User: Which surface does this 70-residue minibinder cover on its target, a TrmH family RNA methyltransferase from Bacteroidota?

Target: MEKISTLQAPQGILALVNIPETTTIDRTVLRNNFSLVLDGIQDPGNLGTIIRTADWFGFKHVICSSNTVEVYNPKTVQATMGSLCRVNVSYQDLAGLLTDISMPVFGAMLNGSSLYETQWGTEGLVILGNEGQGVSPEIVNLIDRPVTIPRVGQAESLNVAVSAAIFCADISRNLNK

Starting binder: SRRFLLMELENQQPIAVVTMEDGRATVELVESVPLTPELIRKIKEALIRSGLIDEDWTVVVDGNHLEFRR

Structure prediction before any mutation:
């Protein structure tokens, strides 16, 4: 009589996964990959969406400034919808990370080269900045390749999670060529 | 303090953040997870299995927060 497929309420075993204290990421794991670098993201929803976006496109690392909102905030955890288990999220001093790094450093900037003309290559760090202030001045000086999502309309800015998605999509499209 | 994700193992879905501090275990559920008596028991059992609390700890419920303490 009833042939309705029901959503299974999971009855699985609950497990505790340790949240490690902040550790400096090993730079060698970044080679031959694209990673997102977040400078001062304040909104838990944006952070969670960015992490889910990274998971969707196969970006394994999201590296946050120390002043980025806590990823283990319950609102952020919910917004990742499980992606937090698959994406490595770390916190560290971004200037220390980026100084003398031997891979391209791209940054989302208002005055960069057009996204549509960007030559991504096979590896890099993509910097996204604070929702209101953008990329901090210290980090701006460490960007090799400022990149701009061209604006045609009149909006003053894009949401940072939307910007992250656009960058990830273009990088992913480029890698499939 | 020590922190943990409380996960449903099969689907790898986080359901809470657990903080251990000064003889207390605070469990903050994500908003999409309904709190039921059965879930409270499963959470307590998971905390006991992990060696973080004992059976004689009591639970206080405040909205989406649980606090276990001696």
């Amino acid at each position: 009589m009833e042939k309705i497929s029901t959503l299974q309420a999971p009855q699985g075993i609950l497990a505790l996964v340790n949240i490690p204290e902040t550790t400096t990421i090993d730079r060698t794991v970044l080679r031959n990959n694209f990673s997102l670098v977040l400078d001062g993201i304040q909104d838990p929803g944006n952070l969670g969406t960015i992490i889910r976006t990274a998971d969707w496109f196969g970006f394994k690392h999201v590296i946050c400034s120390s002043n980025t909102v806590e990823v283990y905030n319950p609102k952020t955890v919910q917004a990742t919808m499980g992606s937090l288990c698959r994406v490595n999220v770390s916190y560290q001093d971004l200037a220390g990370l980026l100084t003398d790094i031997s891979m391209p450093v791209f940054g989302a900037m208002l005055n960069g080269s057009s996204l549509y003309e960007t030559q991504w290559g096979t590896e890099g760090l993509v910097i996204l900045g604070n929702e209101g202030q953008g990329v901090s001045p210290e980090i701006v000086n460490l960007i090799d390749r400022p990149v701009t999502i061209p604006r045609v309309g009149q909006a003053e800015s894009l949401n940072v999670a939307v910007s992250a998605a656009i960058f990830c999509a273009d990088i992913s499209r480029n890698l499939n060529k | 303090s020590r922190r943990f994700l409380l996960m449903e193992l099969e689907n790898q879905q986080p359901i809470a953040v657990v903080t251990m501090e000064d003889g207390r275990a605070t469990v903050e559920l994500v908003e999409s997870v309904p709190l039921t008596p059965e879930l409270i028991r499963k959470i307590k059992e998971a905390l006991i299995r992990s060696g973080l609390i004992d059976e004689d700890w009591t639970v206080v419920v405040d909205g989406n927060h649980l606090e276990f303490r001696r």

Reply: It covers a largely hydrophobic strand, target L14 to N18, its flanking loops, and a neighbouring helical patch including P74, V77 and Q78. The binder's first strand pairs with the target strand through backbone hydrogen bonds. All structures and binding outcomes here are computed predictions, not measurements.

User: Binder E8 rests against target P10 and G12 and hydrogen-bonds to the backbone of Q11 and G12, while binder S50, in the helix, grazes target L16. Should E8->Y + S50->D be avoided?

Reply: No, it boosts predicted binding and becomes the baseline, the design to beat. Y8 lies against target G12 and L14, and D50 sits more fully on target L16. Covering leucine with an aromatic ring may repay the lost hydrogen bonds, though either replacement could be responsible.

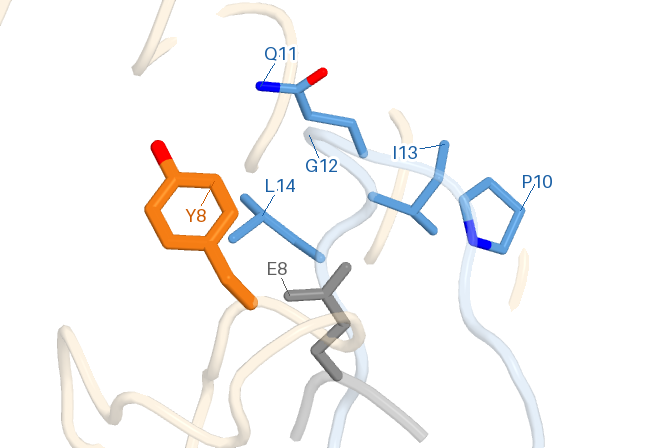
E8->Y near target P10 to L14, with the old side chain gray, the new one orange and target residues blue. Dashes in these pictures mark polar contacts in a single prediction; the discussion ignores those that don't recur across predictions.

User: Binder loop residue L9 contacts target I4, A9, I13 and A15. Binder Q13 skims target M81, and binder E28 meets target P74. Does L9->A + Q13->M + E28->D make the association less stable?

Reply: No, the modelled association becomes more stable, and all three replacements carry forward. A9 keeps the backbone hydrogen bond to target I13, D28 only brushes target P74, and M13 settles against target M81. That nonpolar methionine pairing plausibly helps offset the packing given up.

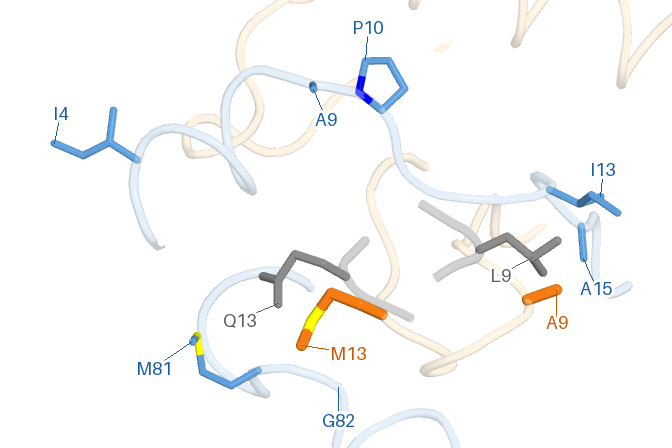
L9->A + Q13->M, with target residues including I4, I13, A15 and M81.

User: Binder I15, in the second strand, touches target L14, whose backbone hydrogen-bonds to binder R49. Binder D28 brushes target P74. Identify the impact of I15->W + D28->L + R49->H on binding strength.

Reply: Predicted strength decreases sharply, and no reliable binding arrangement emerges. Tryptophan may crowd target L14, and histidine may not reach its backbone, but there are no dependable contacts to confirm either idea.

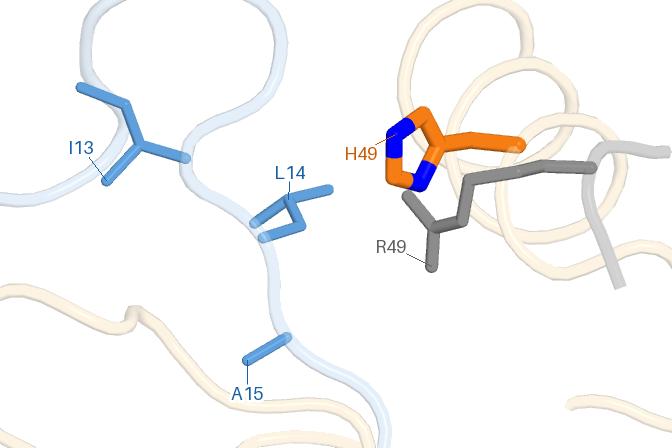
R49->H beside target I13, L14 and A15.

User: Binder Q12 lies against target C85, and binder loop residue V30 against target P74, V77 and Q78. Which direction does binding move with Q12->Y + V30->L?

Reply: Steeply downward, in the prediction. Y12 finds no lasting partner, L30 loses target V77, and binder L5, M13 and P14 lose target Y72, M81 and G82, respectively. The larger side chains may unseat the binder from the helical patch.

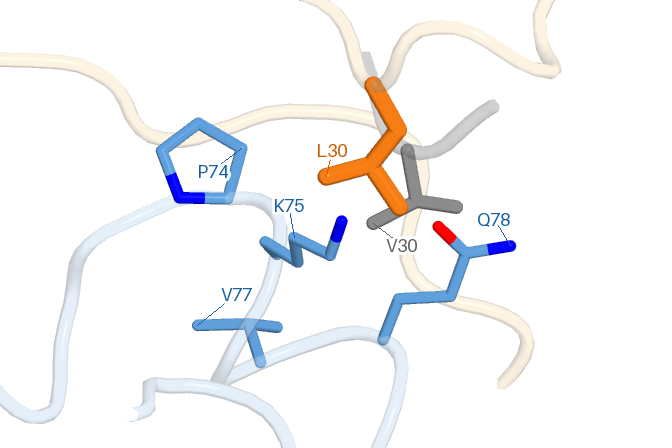
V30->L beside target P74, K75, V77 and Q78.

User: In the first strand, binder R3 pairs backbones with target I19, touches I19 and Y72, and forms a salt bridge with E70. Binder Y8 covers target L14. Is R3->S + Y8->D worse at binding than the baseline?

Reply: Yes, it is predicted to be far worse. S3 retains target I19 but loses E70 and Y72, while D8 touches target P10 instead of L14. Losing both the charge pair and the aromatic cover probably loosens the strand at each end.

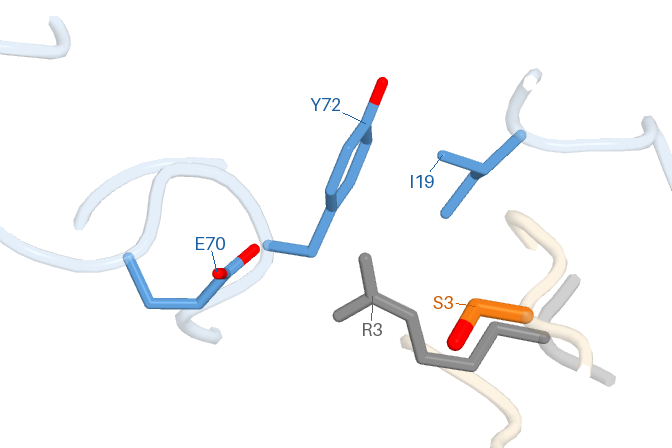
R3->S beside target I19, E70 and Y72.

User: Binder F4 spans target L16, V17 and N18, binder V30 sits on the helical patch, and binder L39 grazes target L14. Does F4->L + V30->N + L39->I weaken or strengthen the association?

Reply: It weakens the computed association. L4 keeps the same partners, I39 has no persistent contact, and N30 keeps target Q78 but loses P74 and V77. Polar asparagine seems a poor match for those nonpolar residues, although its effect is not isolated.

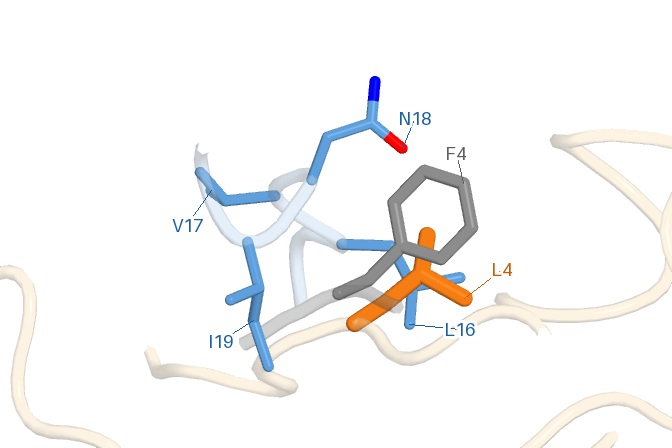
F4->L along target L16, V17, N18 and I19.

User: At the binder's tip, S1 just reaches target E21, while binder V30 contacts target P74, V77 and Q78. Should S1->K + V30->L be avoided?

Reply: Yes, predicted binding drops. K1 has no stable partner, yet L30 keeps all of valine's. Binder P14 loses target C85 and binder V17 loses target Y72. Both variants containing L30 fare worse, suggesting that the smaller valine seats the surrounding residues better.

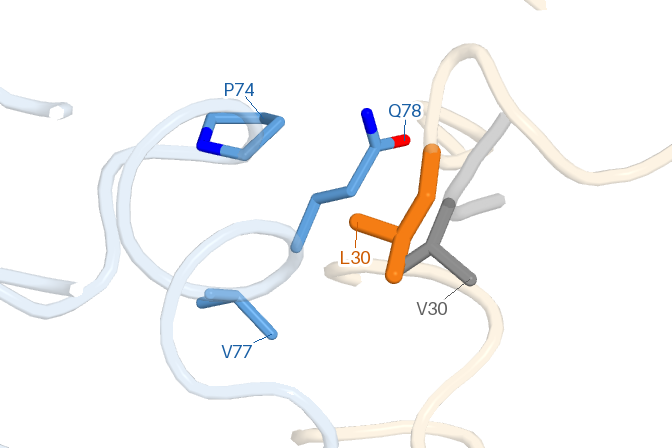
V30->L beside target P74, V77 and Q78.

User: Binder R3 bridges to target E70. Binder L5 pairs backbones with target V17 and touches I19, Y72 and V77, and binder L6 lies on target L14 and L16. Does R3->K + L5->F + L6->Y make the association less stable?

Reply: Yes, it is expected to be much less stable, and the binder cannot be placed with confidence. Lysine preserves the charge, so one possibility is that two aromatic rings overfill spaces suited to leucine and disrupt strand pairing.

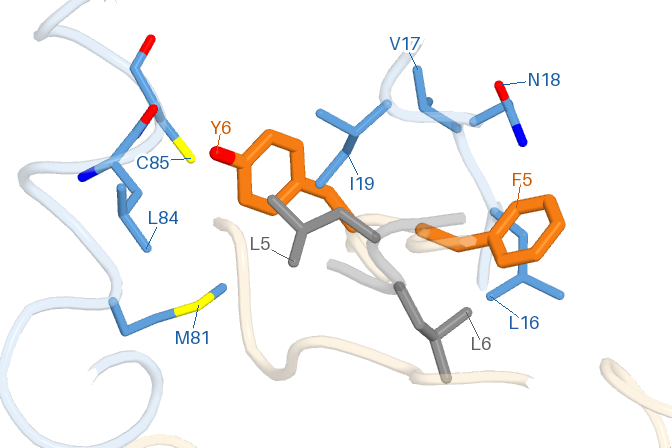
L5->F + L6->Y near target L16 to I19, M81, L84 and C85.

User: Binder F4 and D50 both touch target L16, with F4 also reaching target V17 and N18. Identify the impact of F4->L + D50->I on binding strength.

Reply: Computed strength decreases greatly, leaving no trustworthy pose. The earlier variant with L4 still docks, which casts suspicion on branched isoleucine at binder position 50, but the accompanying replacements differ, so this remains an inference.

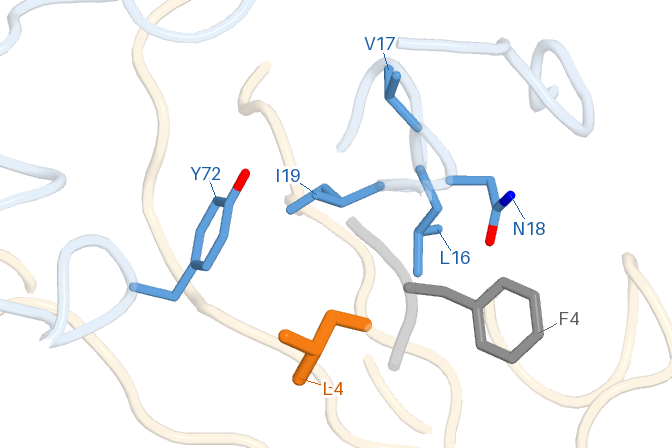
F4->L near target L16 to I19 and Y72.

User: Binder R3 engages target I19, E70 and Y72, and binder V17, in the second strand, also touches that tyrosine. Which direction does binding move with R3->L + V17->L?

Reply: Predicted binding moves far downward. L3 merely grazes target N18, without the salt bridge or backbone bond. L17 keeps target Y72 and adds V77, but binder L5 loses both. Leucine cannot pair with a charge, and the enlarged L17 may displace L5.

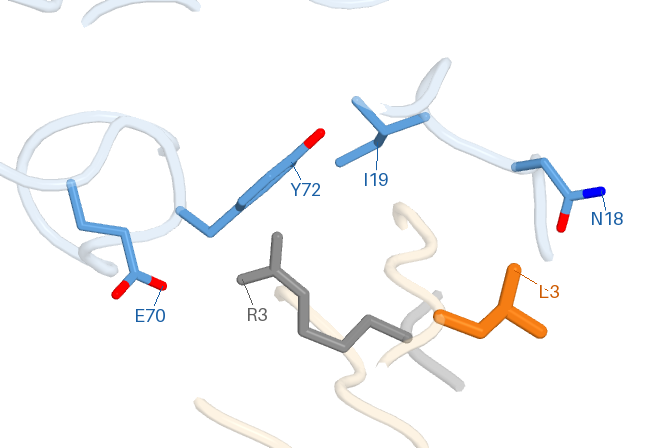
R3->L beside target N18, I19, E70 and Y72.

User: Binder loop residue L35 has no regular target contact, and L39, in the binder's helix, only skims target L14. Is L35->V + L39->F worse at binding than the baseline?

Reply: No, it is predicted to be better and becomes the new baseline. V35 still lacks a partner and F39 still only skims target L14. Binder M7 gains packing against target A15, while binder P14 loses target C85. These contacts do not clearly explain the gain, which might reflect packing within the binder.

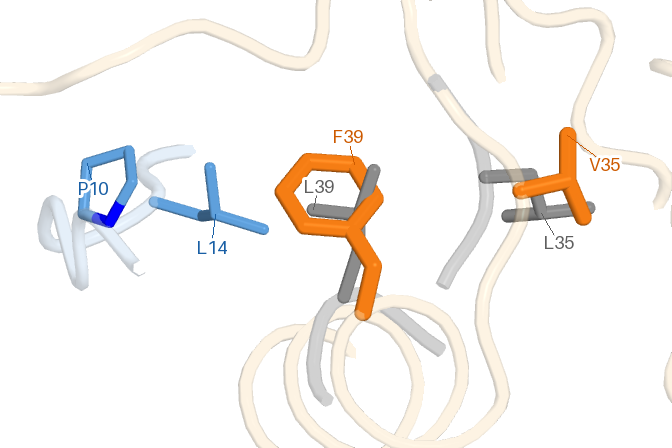
L35->V + L39->F with target P10 and L14.

User: Binder Q12 now lightly touches target G82 and C85, binder A16 has no consistent target partner, and binder I43 grazes target L14. Does Q12->G + A16->G + I43->T weaken or strengthen the association?

Reply: It greatly weakens the modelled association, with no credible placement of the binder. Little direct contact is at stake, so the fold may be suffering: glycines make a strand more flexible, and threonine puts a polar group in place of a hydrophobic helix residue.

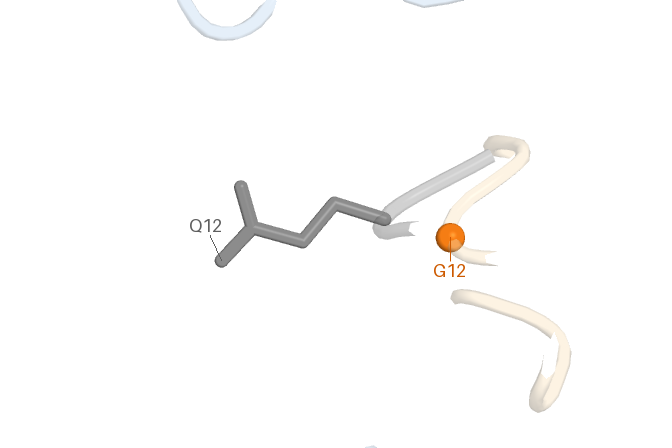
Q12->G with the variant laid onto the earlier design's pose and no target residue close enough to draw.

User: Binder Q12 has only that light touch on target G82 and C85, and binder loop residue N64 makes no sustained target contact. Should Q12->G + N64->Q be avoided?

Reply: Yes, predicted binding drops steeply. Neither new residue holds the target, and the binder shifts. Target I19 now pairs backbones with binder F4 instead of R3, and the salt bridge to target E70 disappears. Glycine's flexibility may let the first strand slip out of register.

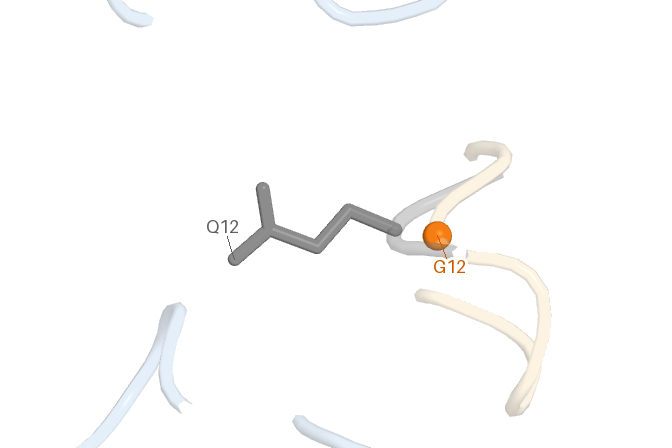
Q12->G with the old binder laid onto the new pose and no target residue close enough to draw.

User: Binder L6 lies across target L14 and L16, and binder D50 also meets L16. Does L6->F + D50->N make the association less stable?

Reply: Yes, far less stable in the model. N50 keeps target L16 and adds a hydrogen bond to target S5, but F6 loses target L14, and binder V18 and L47 both lose target L16. The bulkier ring probably wedges this hydrophobic cluster apart.

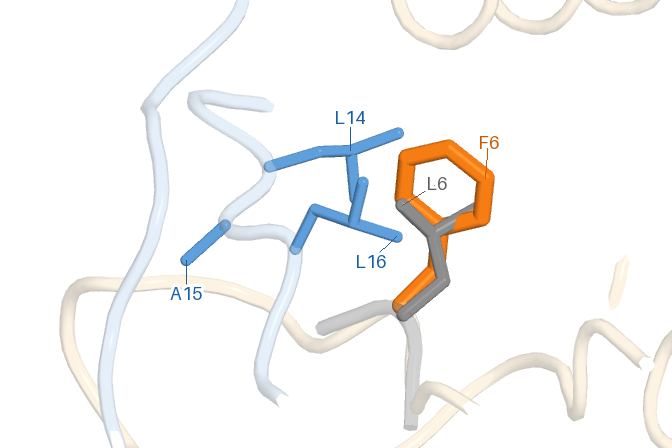
L6->F beside target L14, A15 and L16.

User: Binder R3 holds target I19, E70 and Y72, while binder V30 rests on target V77 and Q78. Identify the impact of R3->T + V30->H on binding strength.

Reply: Expected strength falls a long way, and the pose is too uncertain to interpret. Threonine cannot supply the salt bridge, and histidine is larger and more polar than valine, so both replacements may contribute.

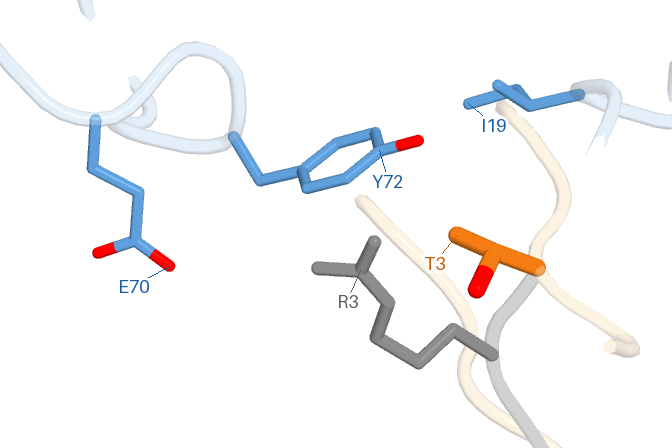
R3->T beside target I19, E70 and Y72.

User: Binder L6 contacts target L14 and L16, and binder D28, in the third strand, just reaches target P74. Which direction does binding move with L6->Y + D28->W?

Reply: Sharply downward, as predicted, with no convincing docked structure. This fits the idea that rings crowd binder position 6, though the large tryptophan could also interfere.

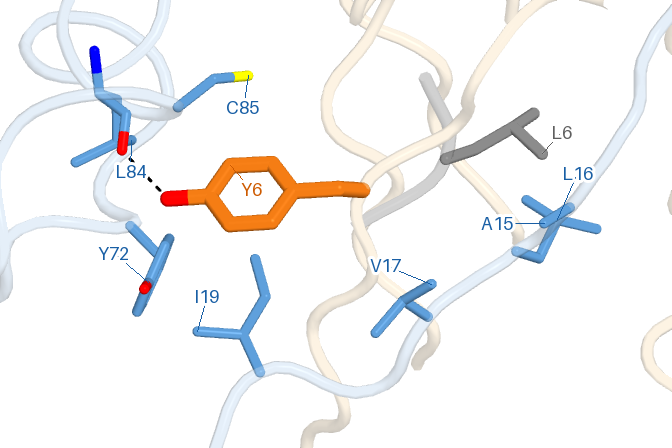
L6->Y with target residues including A15, L16, V17 and I19.

User: Which design is best overall, and what does this target want from a binder?

Reply: The best carries E8->Y + L9->A + Q13->M + E28->D + L35->V + L39->F + S50->D. It is predicted to bind far better than the start, with a confidently modelled interface.

Final binder: SRRFLLMYAENQMPIAVVTMEDGRATVDLVESVPVTPEFIRKIKEALIRDGLIDEDWTVVVDGNHLEFRR

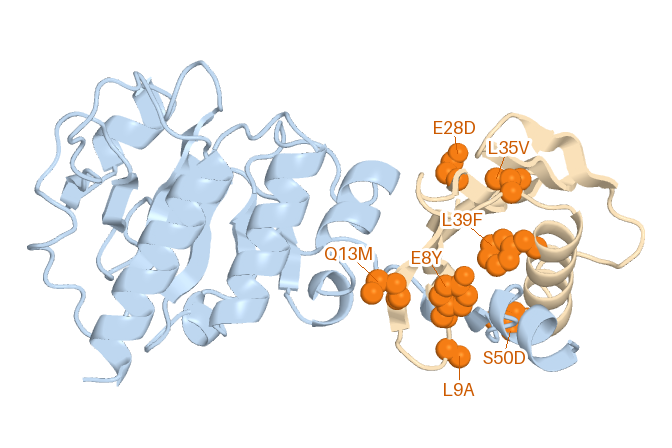
The whole final complex, with the target pale blue, the binder pale orange and side chains that differ from the start as orange spheres.

The predictions favor a binder strand held in register, with R3, L5, M7 and A9 making backbone hydrogen bonds to target I19, V17, A15 and I13, respectively. Arginine suits binder position 3, where it reaches both target E70 and Y72.

They also favor closely fitted hydrophobic cover: binder L6, Y8 and I15 on target L14, and binder F4, L6, V18 and L47 on target L16, with binder D50 alongside. Around the helical patch, they favor compact, nonpolar V30 on target V77 and Q78, and a binder methionine at position 13 against target M81.

Variants fare worse in the models when they remove binder R3, put rings at position 6, enlarge or polarize position 30, shrink F4, or introduce glycine into the second strand. Every variant combines replacements, so these are recurring patterns to steer by, with no single residue's effect established.